# Designing a Minibinder Against a Mycobacterial Head-to-Tail Stopper

A protein surface that mixes greasy side chains with charges of both signs poses a chemical problem: a binder must cover the former without burying the latter unpaired. The head-to-tail stopper from Mycobacterium sp. 852014-52144_SCH5372336 presents such a site, built from strands and loops. Here it was paired with an 82-residue helical minibinder. All structures and binding effects described below were computed, and none was measured in a laboratory.

Target sequence: MQLGDQTVTFVTITEGPPDRNGYPTQIRTETDVHGCLFRPIDVDEKAGLFEIATEVWKATCPPEPVALAATAAGEVKHVGLTYQIIGGVQPFYDLDGEIRHVAVVCRRQVG

Starting binder: SYEELEDYLYYEMRNVDDFRNIIEYFLEEKGYSIDELIEFFRRMIEFLRENPGKRTELQKNFSRDEAIELVEEMIEELEERR

The predicted pose of the binder on its target:
């Protein structure tokens, strides 16, 4: 199946031990989630989020734990590019009340 | 089960025309009966009304009110085709 066959890597960023000067460090953990669709968001969907930015993307994924737990503190990677998560995770339910898909809105990282 | 239909509605439907094409495809090619689709959509209406804070697959592209209207219209059209 062509749709929903992409892989999105979720990058979870947590605080590591302070360095020798007392500054916080970061621990970056990458987890691949298969069965995703990664596509740019069209203009109408953007109207409810923020000003028109350069590229805003949506990762639609199975409800894997790392995707369900994603926050705006994290990132996603796809095809060698890193995207900043900019919205909360949005679940979509089947008729039995189970989460069938989750959506994560993200933006290309700006240098 | 309705899993395949739910996946198509989520991944393939961007607008009302896609929605109608998907329903025709499931009637013509996937072996769904009109009664099965009516049951699916009646369950969806019930779910939307009982669970205002939860999004169904149609709400990827439609508001809750738009999804209810679309599904109600589709049920009426399917009932006429019985």
């Amino acid at each position: 199946m062509q749709l929903g066959d992409q892989t999105v890597t979720f990058v979870t960023i947590t605080e590591g031990p302070p360095d020798r000067n007392g500054y916080p460090t970061q621990i970056r953990t990458e987890t691949d989630v298969h069965g995703c669709l990664f596509r740019p968001i069209d203009v109408d969907e953007k109207a409810g989020l923020f000003e028109i930015a350069t590229e805003v993307w949506k990762a639609t994924c199975p409800p894997e734990p790392v995707a369900l737990a994603a926050t705006a503190a994290g990132e996603v990677k796809h095809v060698g590019l890193t995207y900043q998560i900019i919205g909360g995770v949005q679940p979509f339910y089947d008729l039995d009340g189970e989460i069938r898909h989750v959506a994560v809105v993200c933006r290309r990282q700006v240098g | 089960s309705y899993e395949e239909l739910e996946d198509y509605l989520y991944y393939e439907m961007r607008n009302v025309d896609d929605f109608r094409n998907i329903i025709e495809y499931f009637l013509e090619e996937k072996g769904y009966s009109i009664d099965e689709l009516i049951e699916f959509f009646r369950r969806m209406i019930e779910f939307l009304r009982e669970n205002p804070g939860k999004r169904t697959e149609l709400q990827k592209n439609f508001s809750r009110d738009e999804a209810i209207e679309l599904v109600e219209e589709m049920i009426e059209e399917l009932e006429e085709r019985r």

At the start, the binder's first helix lay against target Leu3, Leu37, Thr60 and Arg100, while its third helix and the following loop met the target stretch from Phe92 to Gly97. Each trial mutated the parent, meaning the best design so far.

## Trial 1: E3H and K60D

Binder Glu3 rested against target Arg100, and Lys60 grazed target Leu37, Lys58 and Phe92. Relative to the parent, E3H with K60D was likely beneficial for binding, and both were kept. His3 hydrogen-bonded to target Asp94 and Arg100, while Asp60 formed a salt bridge with target Lys58. Turning like charges into a complementary pair plausibly helped, although either mutation could have contributed.

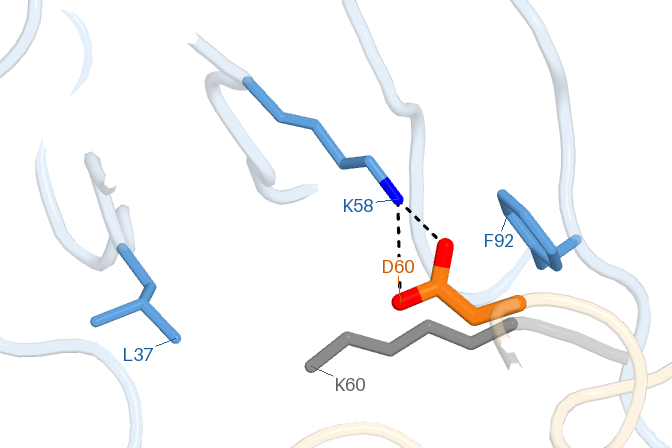
K60D beside target Leu37, Lys58 and Phe92, with the old side chain gray, the new one orange and target residues blue. These views use one predicted model apiece and draw its polar contacts as dashes; only those that persist from model to model count as bonds in the text.

## Trial 2: Y10F and F40D

Binder Tyr10 hydrogen-bonded to target Thr60 and contacted Phe92 and His101; Phe40 touched target Leu95. Y10F with F40D seemed to leave predicted affinity intact, so the parent stayed. Phe10 retained the packing without the hydrogen bond, and Asp40 only brushed Leu95. Neither the hydroxyl at 10 nor the ring at 40 appeared essential.

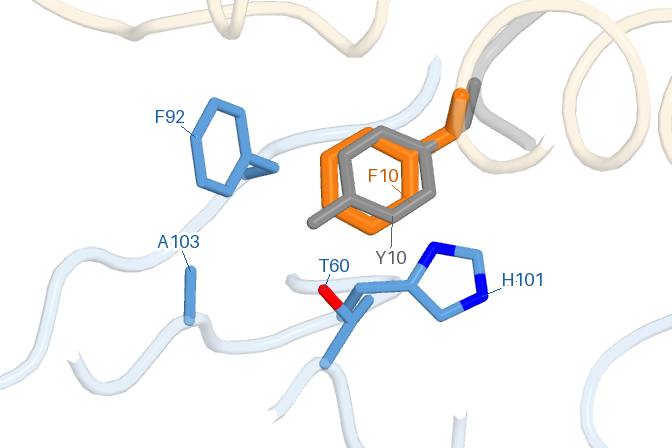
Y10F near target Thr60, Phe92 and His101.

## Trial 3: H3K, M44A, R55P and E57A

Binder His3 bridged target Asp94 and Arg100, Met44 touched target Leu95, and Glu57 hydrogen-bonded to target His101. Arg55 lay on target Phe92 and made a backbone hydrogen bond with Tyr93. With H3K, M44A, R55P and E57A, modelled affinity held steady, and none was kept. Lys3 paired with target Asp94 and Asp96, Ala44 still reached Leu95, and Pro55 preserved the backbone bond while packing on Phe92 and Tyr93. Ala57 lost its hydrogen bond, so gains and losses may have cancelled.

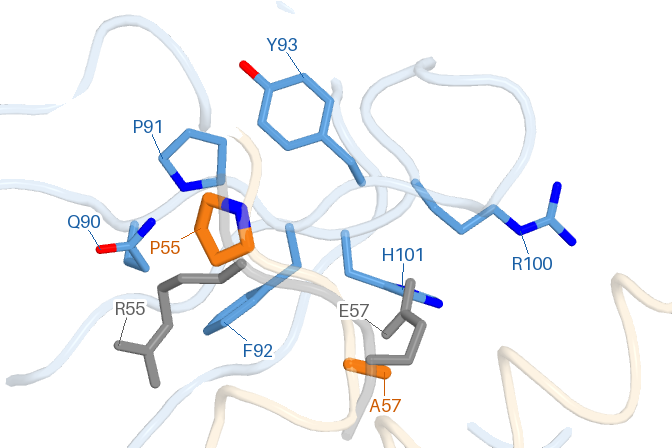
R55P and E57A near target Phe92, Tyr93 and His101.

## Trial 4: L27I

Binder Leu27, in the second helix, made no lasting contact with the target. The binding outlook for L27I was likely neutral, and the parent stood. Ile27 also stayed clear, as expected for a conservative exchange away from the interface.

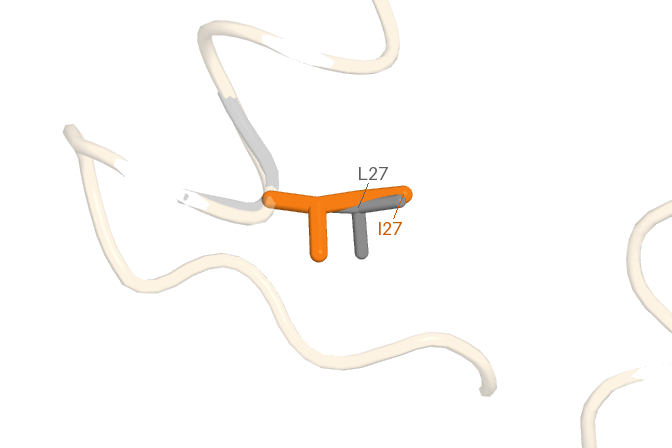
L27I, with no target residue near enough to be drawn.

## Trial 5: D7G, R55H, T56M and D60T

Binder Asp7 and Asp60 formed salt bridges with target Arg100 and Lys58, respectively. Arg55 held target Phe92 and Tyr93, which Thr56 grazed. Together, D7G, R55H, T56M and D60T were likely very detrimental to binding and were discarded. No reliable arrangement of the complex emerged. Removing both carboxylates was a plausible cause, and glycine may also have weakened the first helix.

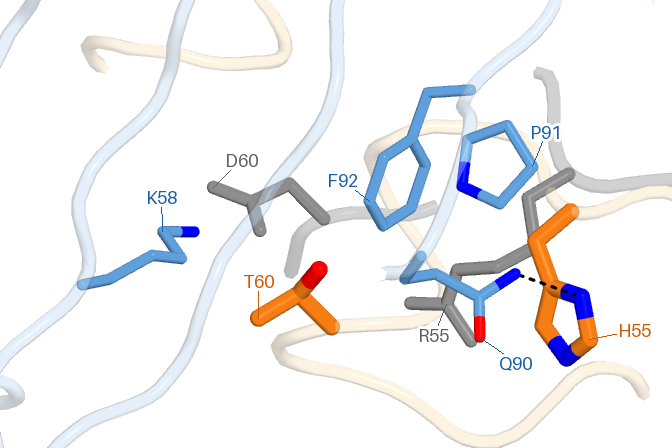
R55H and D60T near target Lys58, Gln90 and Phe92.

## Trial 6: F47Y, K54F and R55I

Binder Phe47 nestled against target Tyr93, Leu95 and Gly97, Lys54 leaned on Tyr93, and Arg55 covered Phe92. F47Y, K54F and R55I seemed to diminish predicted affinity sharply and were rejected. The binder's placement became uncertain. All three altered the surface gripping one target segment, so the damage could not be assigned to any one.

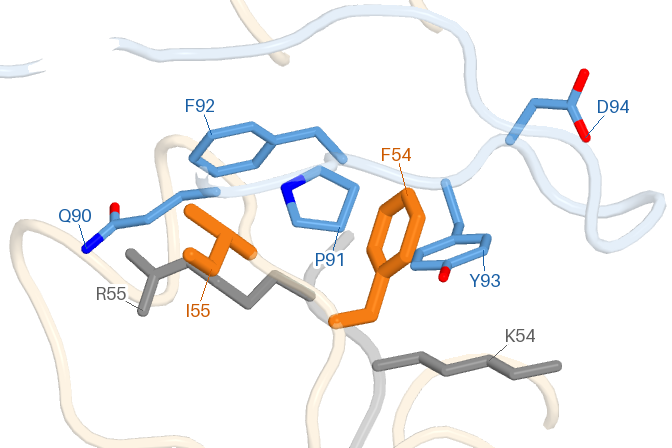
R55I and K54F near target Phe92 and Tyr93, with the variant laid onto the earlier design's pose.

## Trial 7: R43Q, F47Y and R55S

Binder Arg43 touched target Leu95 and paired with Asp96, while Phe47 and Arg55 held the neighboring target residues as before. With R43Q, F47Y and R55S, computed affinity fell steeply, and the parent remained. Again, no dependable complex was found. Glutamine could not preserve the salt bridge, and the recurring F47Y may have forced a hydroxyl into a snug, nonpolar contact.

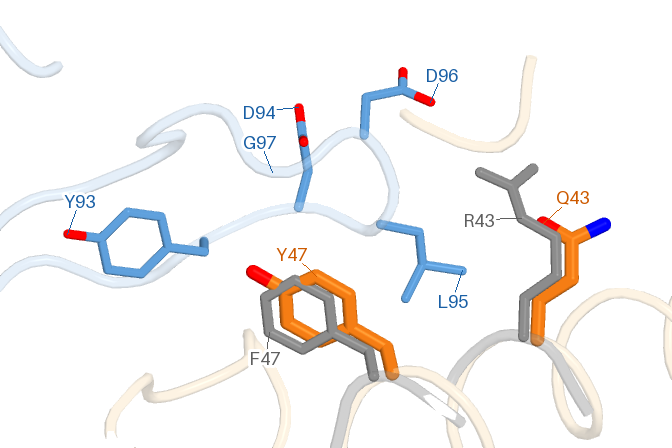
F47Y and R43Q beside target Tyr93, Leu95, Asp96 and Gly97.

## Trial 8: E6R, K54W and D60Y

Binder Glu6 sat near the like-charged target Asp94 and hydrogen-bonded to the Leu95 backbone. Lys54 touched target Tyr93, and Asp60 paired with target Lys58. The outlook for E6R, K54W and D60Y was likely very negative for binding, and they were dropped. No binding geometry could be trusted. Although Arg6 might have suited Asp94, the variant gave up a salt bridge and introduced bulky rings.

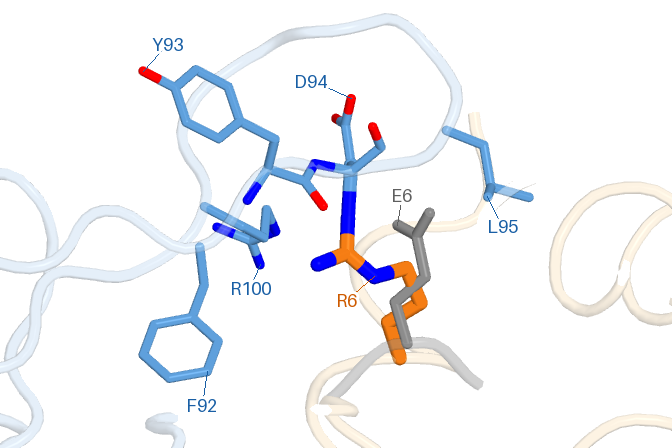
E6R near target Asp94, Leu95 and Arg100.

## Trial 9: E6P, E12Y, F47Y and E57D

Binder Glu6 contacted target Asp94 and Leu95, Glu12 touched Leu3, Phe47 covered Tyr93, Leu95 and Gly97, and Glu57 bonded to His101. Relative to the parent, E6P, E12Y, F47Y and E57D were likely highly detrimental to binding and were not kept. The complex was again poorly defined. Proline could have disrupted the first helix, and F47Y remained under suspicion, though never tested alone.

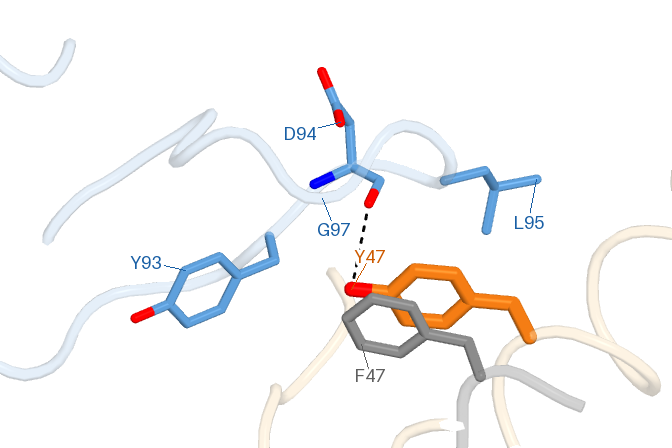
F47Y against target Tyr93, Leu95 and Gly97.

## Trial 10: Y10D, R55A and E57M

Binder Tyr10 contacted target Thr60, Phe92 and His101, Arg55 held Phe92 and Tyr93, and Glu57 bonded to His101. Y10D, R55A and E57M seemed to leave modelled affinity intact, so the parent stayed. Asp10 hydrogen-bonded to His101, Met57 reached target Leu95, and Ala55 kept the backbone bond to Tyr93. This suggested that the main chain at 55 mattered more than its charge.

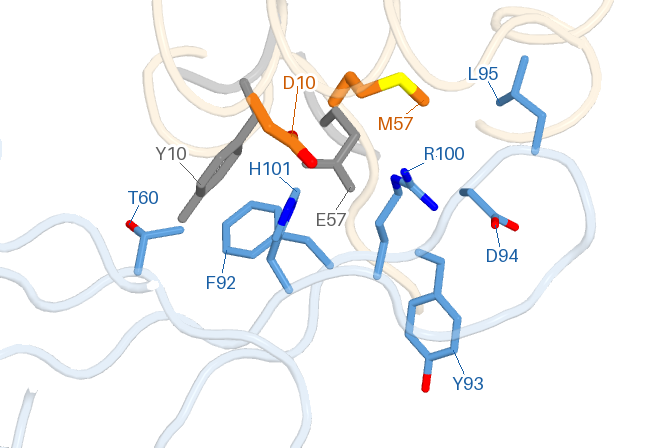
Y10D and E57M near target Thr60, Phe92, Leu95 and His101.

## Trial 11: M44Y

Binder Met44, in the third helix, touched target Leu95. With M44Y, predicted affinity rose, and this variant became the parent. Tyr44 packed against the same leucine, as now did binder Tyr2 and Glu6, while Tyr10 withdrew from target Phe92. The lone mutation accounted for the gain, perhaps by enclosing Leu95 more fully.

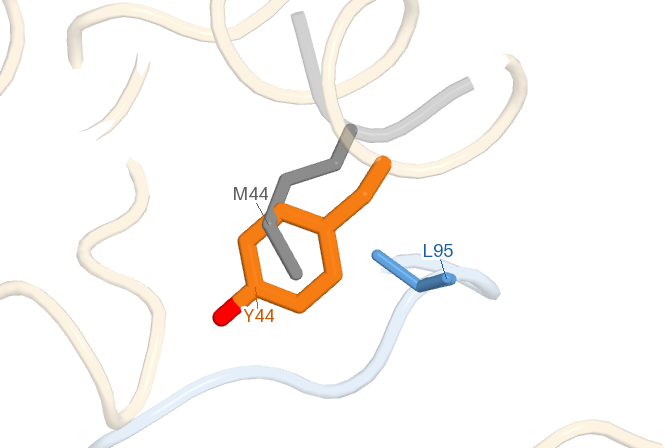
M44Y beside target Leu95.

## Trial 12: E57A and N61V

Binder Glu57 lay against target Phe92 and hydrogen-bonded to His101, whereas Asn61 had no persistent partner. The binding outlook for E57A with N61V was likely neutral, and neither was retained. Ala57 only skimmed target Tyr93, and Val61 stayed out of contact. Binder Asp7 picked up a hydrogen bond to His101, possibly compensating for the one lost.

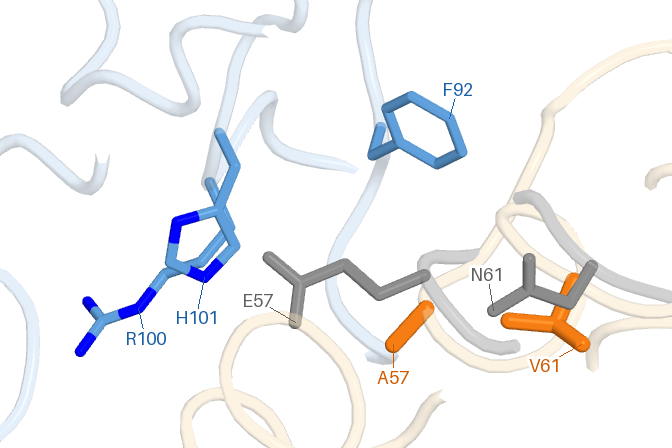
E57A and N61V near target Phe92, Arg100 and His101.

## Trial 13: E6N, Y10F, F47H and R55K

Binder Glu6 contacted target Asp94 and Leu95, Tyr10 now touched Leu3, Phe47 covered Leu95 and Gly97, and Arg55 held Phe92 and Tyr93. E6N, Y10F, F47H and R55K were likely detrimental to binding and were set aside. Phe10 reached target Thr60, but Asn6 lost the bond to the Leu95 backbone, His47 left Gly97, and Lys55 left Phe92. A looser grip along this target segment probably explained the decline.

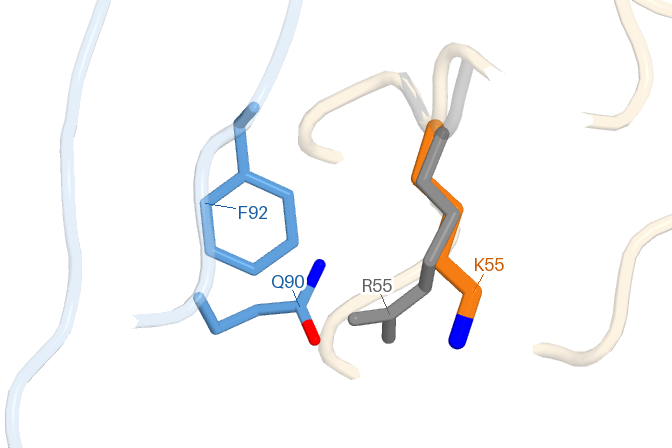
R55K near target Gln90 and Phe92.

## Trial 14: R14M and D60E

Binder Arg14 touched target Leu37 and the like-charged Arg39, while Asp60 paired with both Arg39 and Lys58. R14M with D60E seemed to leave computed affinity unchanged, and the parent stood. Met14 kept the packing without the repulsion, and Glu60 paired with Lys58 but not Arg39. The two effects may have offset each other.

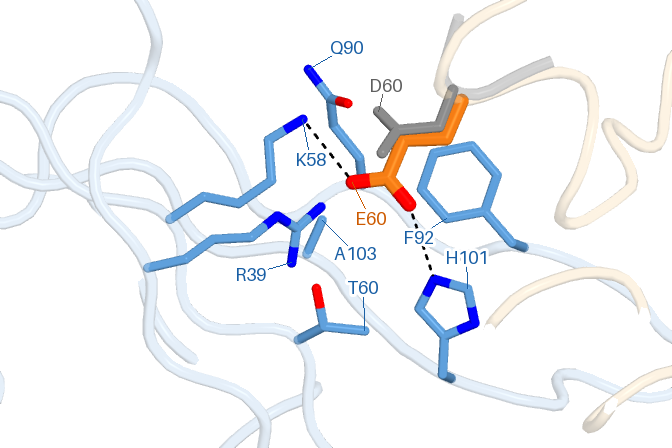
D60E near target Arg39, Lys58 and Phe92.

## Trial 15: Y10A, E46R, R55P and L58I

Binder Tyr10 touched target Leu3, and Arg55 held target Phe92 and Tyr93. Binder Glu46 and Leu58 made no stable contact. With Y10A, E46R, R55P and L58I, predicted affinity rose, and all four were carried forward. Pro55 packed on both aromatic residues and kept the backbone bond, and binder Phe47 regained Tyr93. Ala10, Arg46 and Ile58 stayed clear of the target. Proline may have stiffened the loop usefully, but it had brought no net gain in trial 3, so the credit remained with the set.

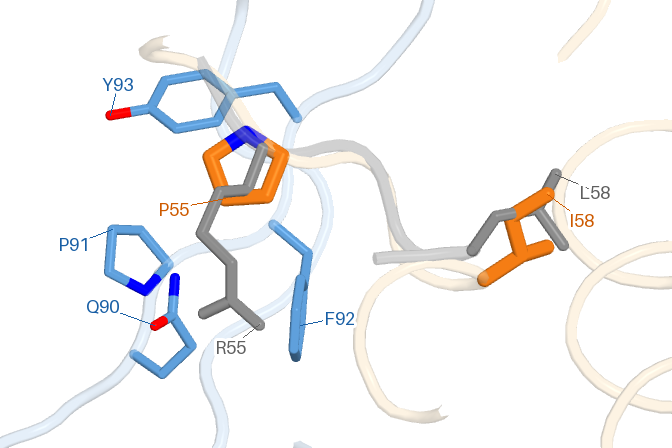
R55P and L58I near target Pro91, Phe92 and Tyr93.

## Trial 16: Y44Q, E57A and E80R

Binder Tyr44 covered target Leu95, Glu57 contacted target Phe92 and His101, and Glu80 lay away from the interface. The binding outlook for Y44Q, E57A and E80R was likely positive, and they defined the new parent. Gln44 still touched Leu95, Ala57 made only glancing contacts, and Arg80 made none. Binder Ala10 settled against target His101, and Tyr8 against target Leu3. These contacts did not clearly explain the gain, but a ring at 44 was evidently dispensable here.

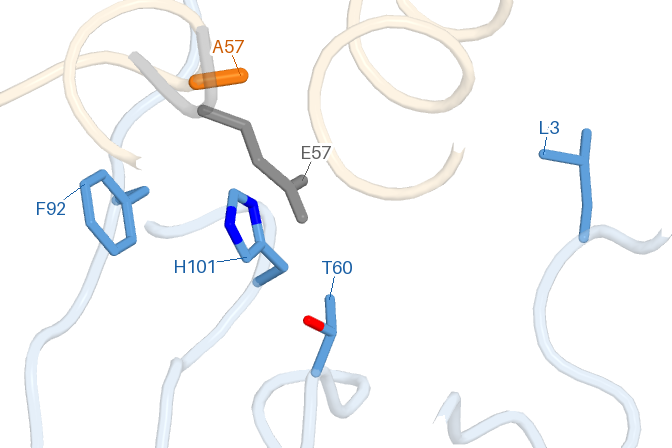
E57A near target Thr60, Phe92 and His101.

## Trial 17: H3R and D60K

Binder His3 hydrogen-bonded to target Asp94 and Arg100, and Asp60 paired with target Lys58 and bonded to His101. H3R with D60K was likely very detrimental to binding and was rejected. Arg3 formed a salt bridge with Asp94 but approached the positive Arg100. Lys60 made new hydrogen bonds but lost the salt bridge to Lys58. Since lysine at 3 had been tolerated in trial 3, the charge reversal at 60 was the stronger suspect.

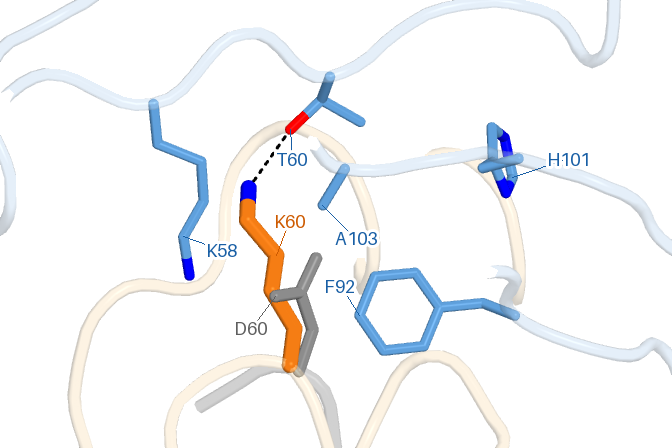
D60K beside target Lys58, Thr60, Phe92 and His101.

## Trial 18: D7A, Q44R and K54E

Binder Asp7 paired with target Arg100, Gln44 touched Leu95, and Lys54 leaned on Tyr93. D7A, Q44R and K54E seemed to diminish modelled affinity greatly and were discarded. The binder found no convincing placement. As in trial 5, the salt bridge to Arg100 had been removed, though the other mutations may have shared the blame.

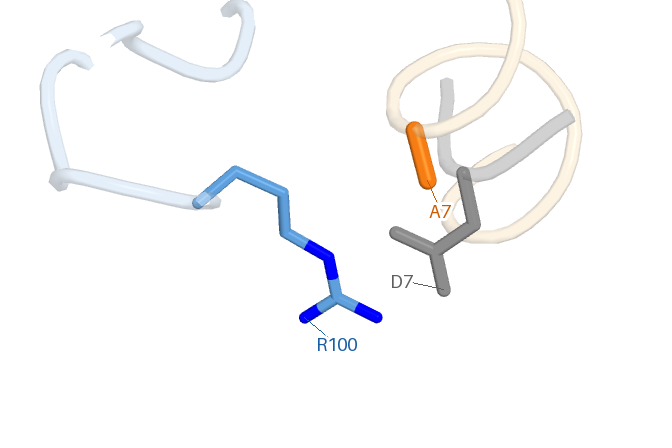
D7A opposite target Arg100, with the variant laid onto the earlier design's pose.

## Trial 19: D7E, Y11E and P55A

Binder Asp7 paired with target Arg100, and Pro55 covered Phe92 and Tyr93. Binder Tyr11 lay across target Leu3, Gly4, Cys36, Leu37 and Thr60, hydrogen-bonding to the Gly35 backbone. With D7E, Y11E and P55A, predicted affinity fell sharply, and the parent remained. Glu7 kept the salt bridge and Ala55 the backbone bond, but Glu11 lost contact altogether, and binder Tyr8 and Glu12 left Leu3. Replacing a broad ring with a charge on this largely nonpolar patch was the likeliest cause.

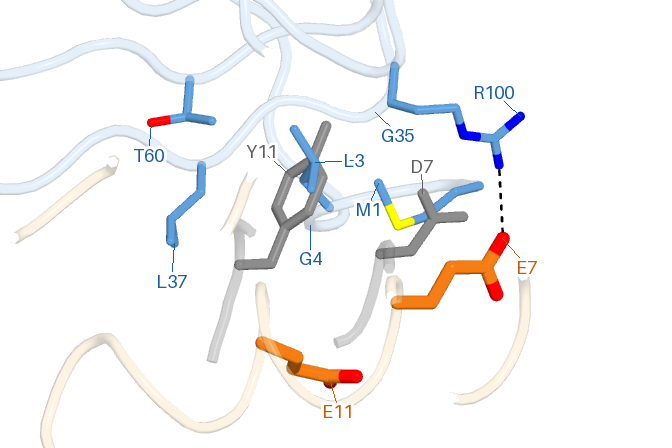
Y11E and D7E near target Leu3, Gly35, Leu37 and Arg100.

## What the Target Asks of a Binder

The best design came from trial 16. It carried E3H, Y10A, M44Q, E46R, R55P, E57A, L58I, K60D and E80R, and was predicted to bind far better than the start, through a confidently modelled interface.

Final binder: SYHELEDYLAYEMRNVDDFRNIIEYFLEEKGYSIDELIEFFRRQIRFLRENPGKPTAIQDNFSRDEAIELVEEMIEELERRR

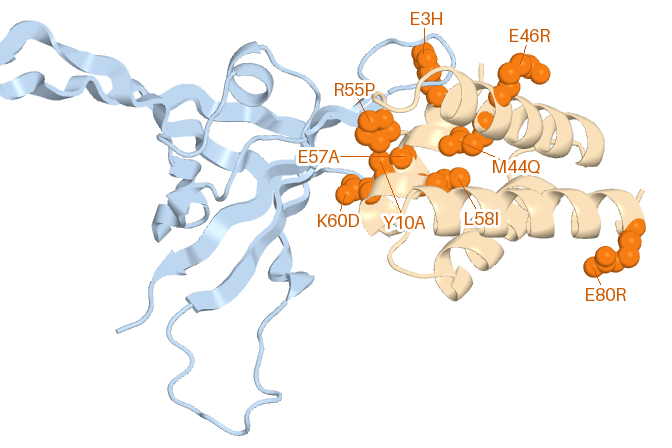
The final complex, with the target pale blue, the binder pale orange and side chains that differ from the start as orange spheres.

The predictions favored an aromatic anchor, Tyr11, on the target's Leu3 and Leu37 patch, and carboxylates at binder positions 7 and 60 facing target Arg100 and Lys58. Binder His3 suited the oppositely charged target pair Asp94 and Arg100. Around target Leu95, the favored arrangement combined nonpolar Phe47, Glu6 bonded to the backbone, and Arg43 paired with target Asp96. Binder position 55 supplied a backbone bond to target Tyr93, with proline fitting well. Positions 10, 44 and 57 accepted varied side chains.

The predictions disfavored a charge at 11, loss of either anchoring carboxylate, a more polar ring at 47, and replacement of Lys54. Because each of these was tested only alongside other mutations, they remain inferences.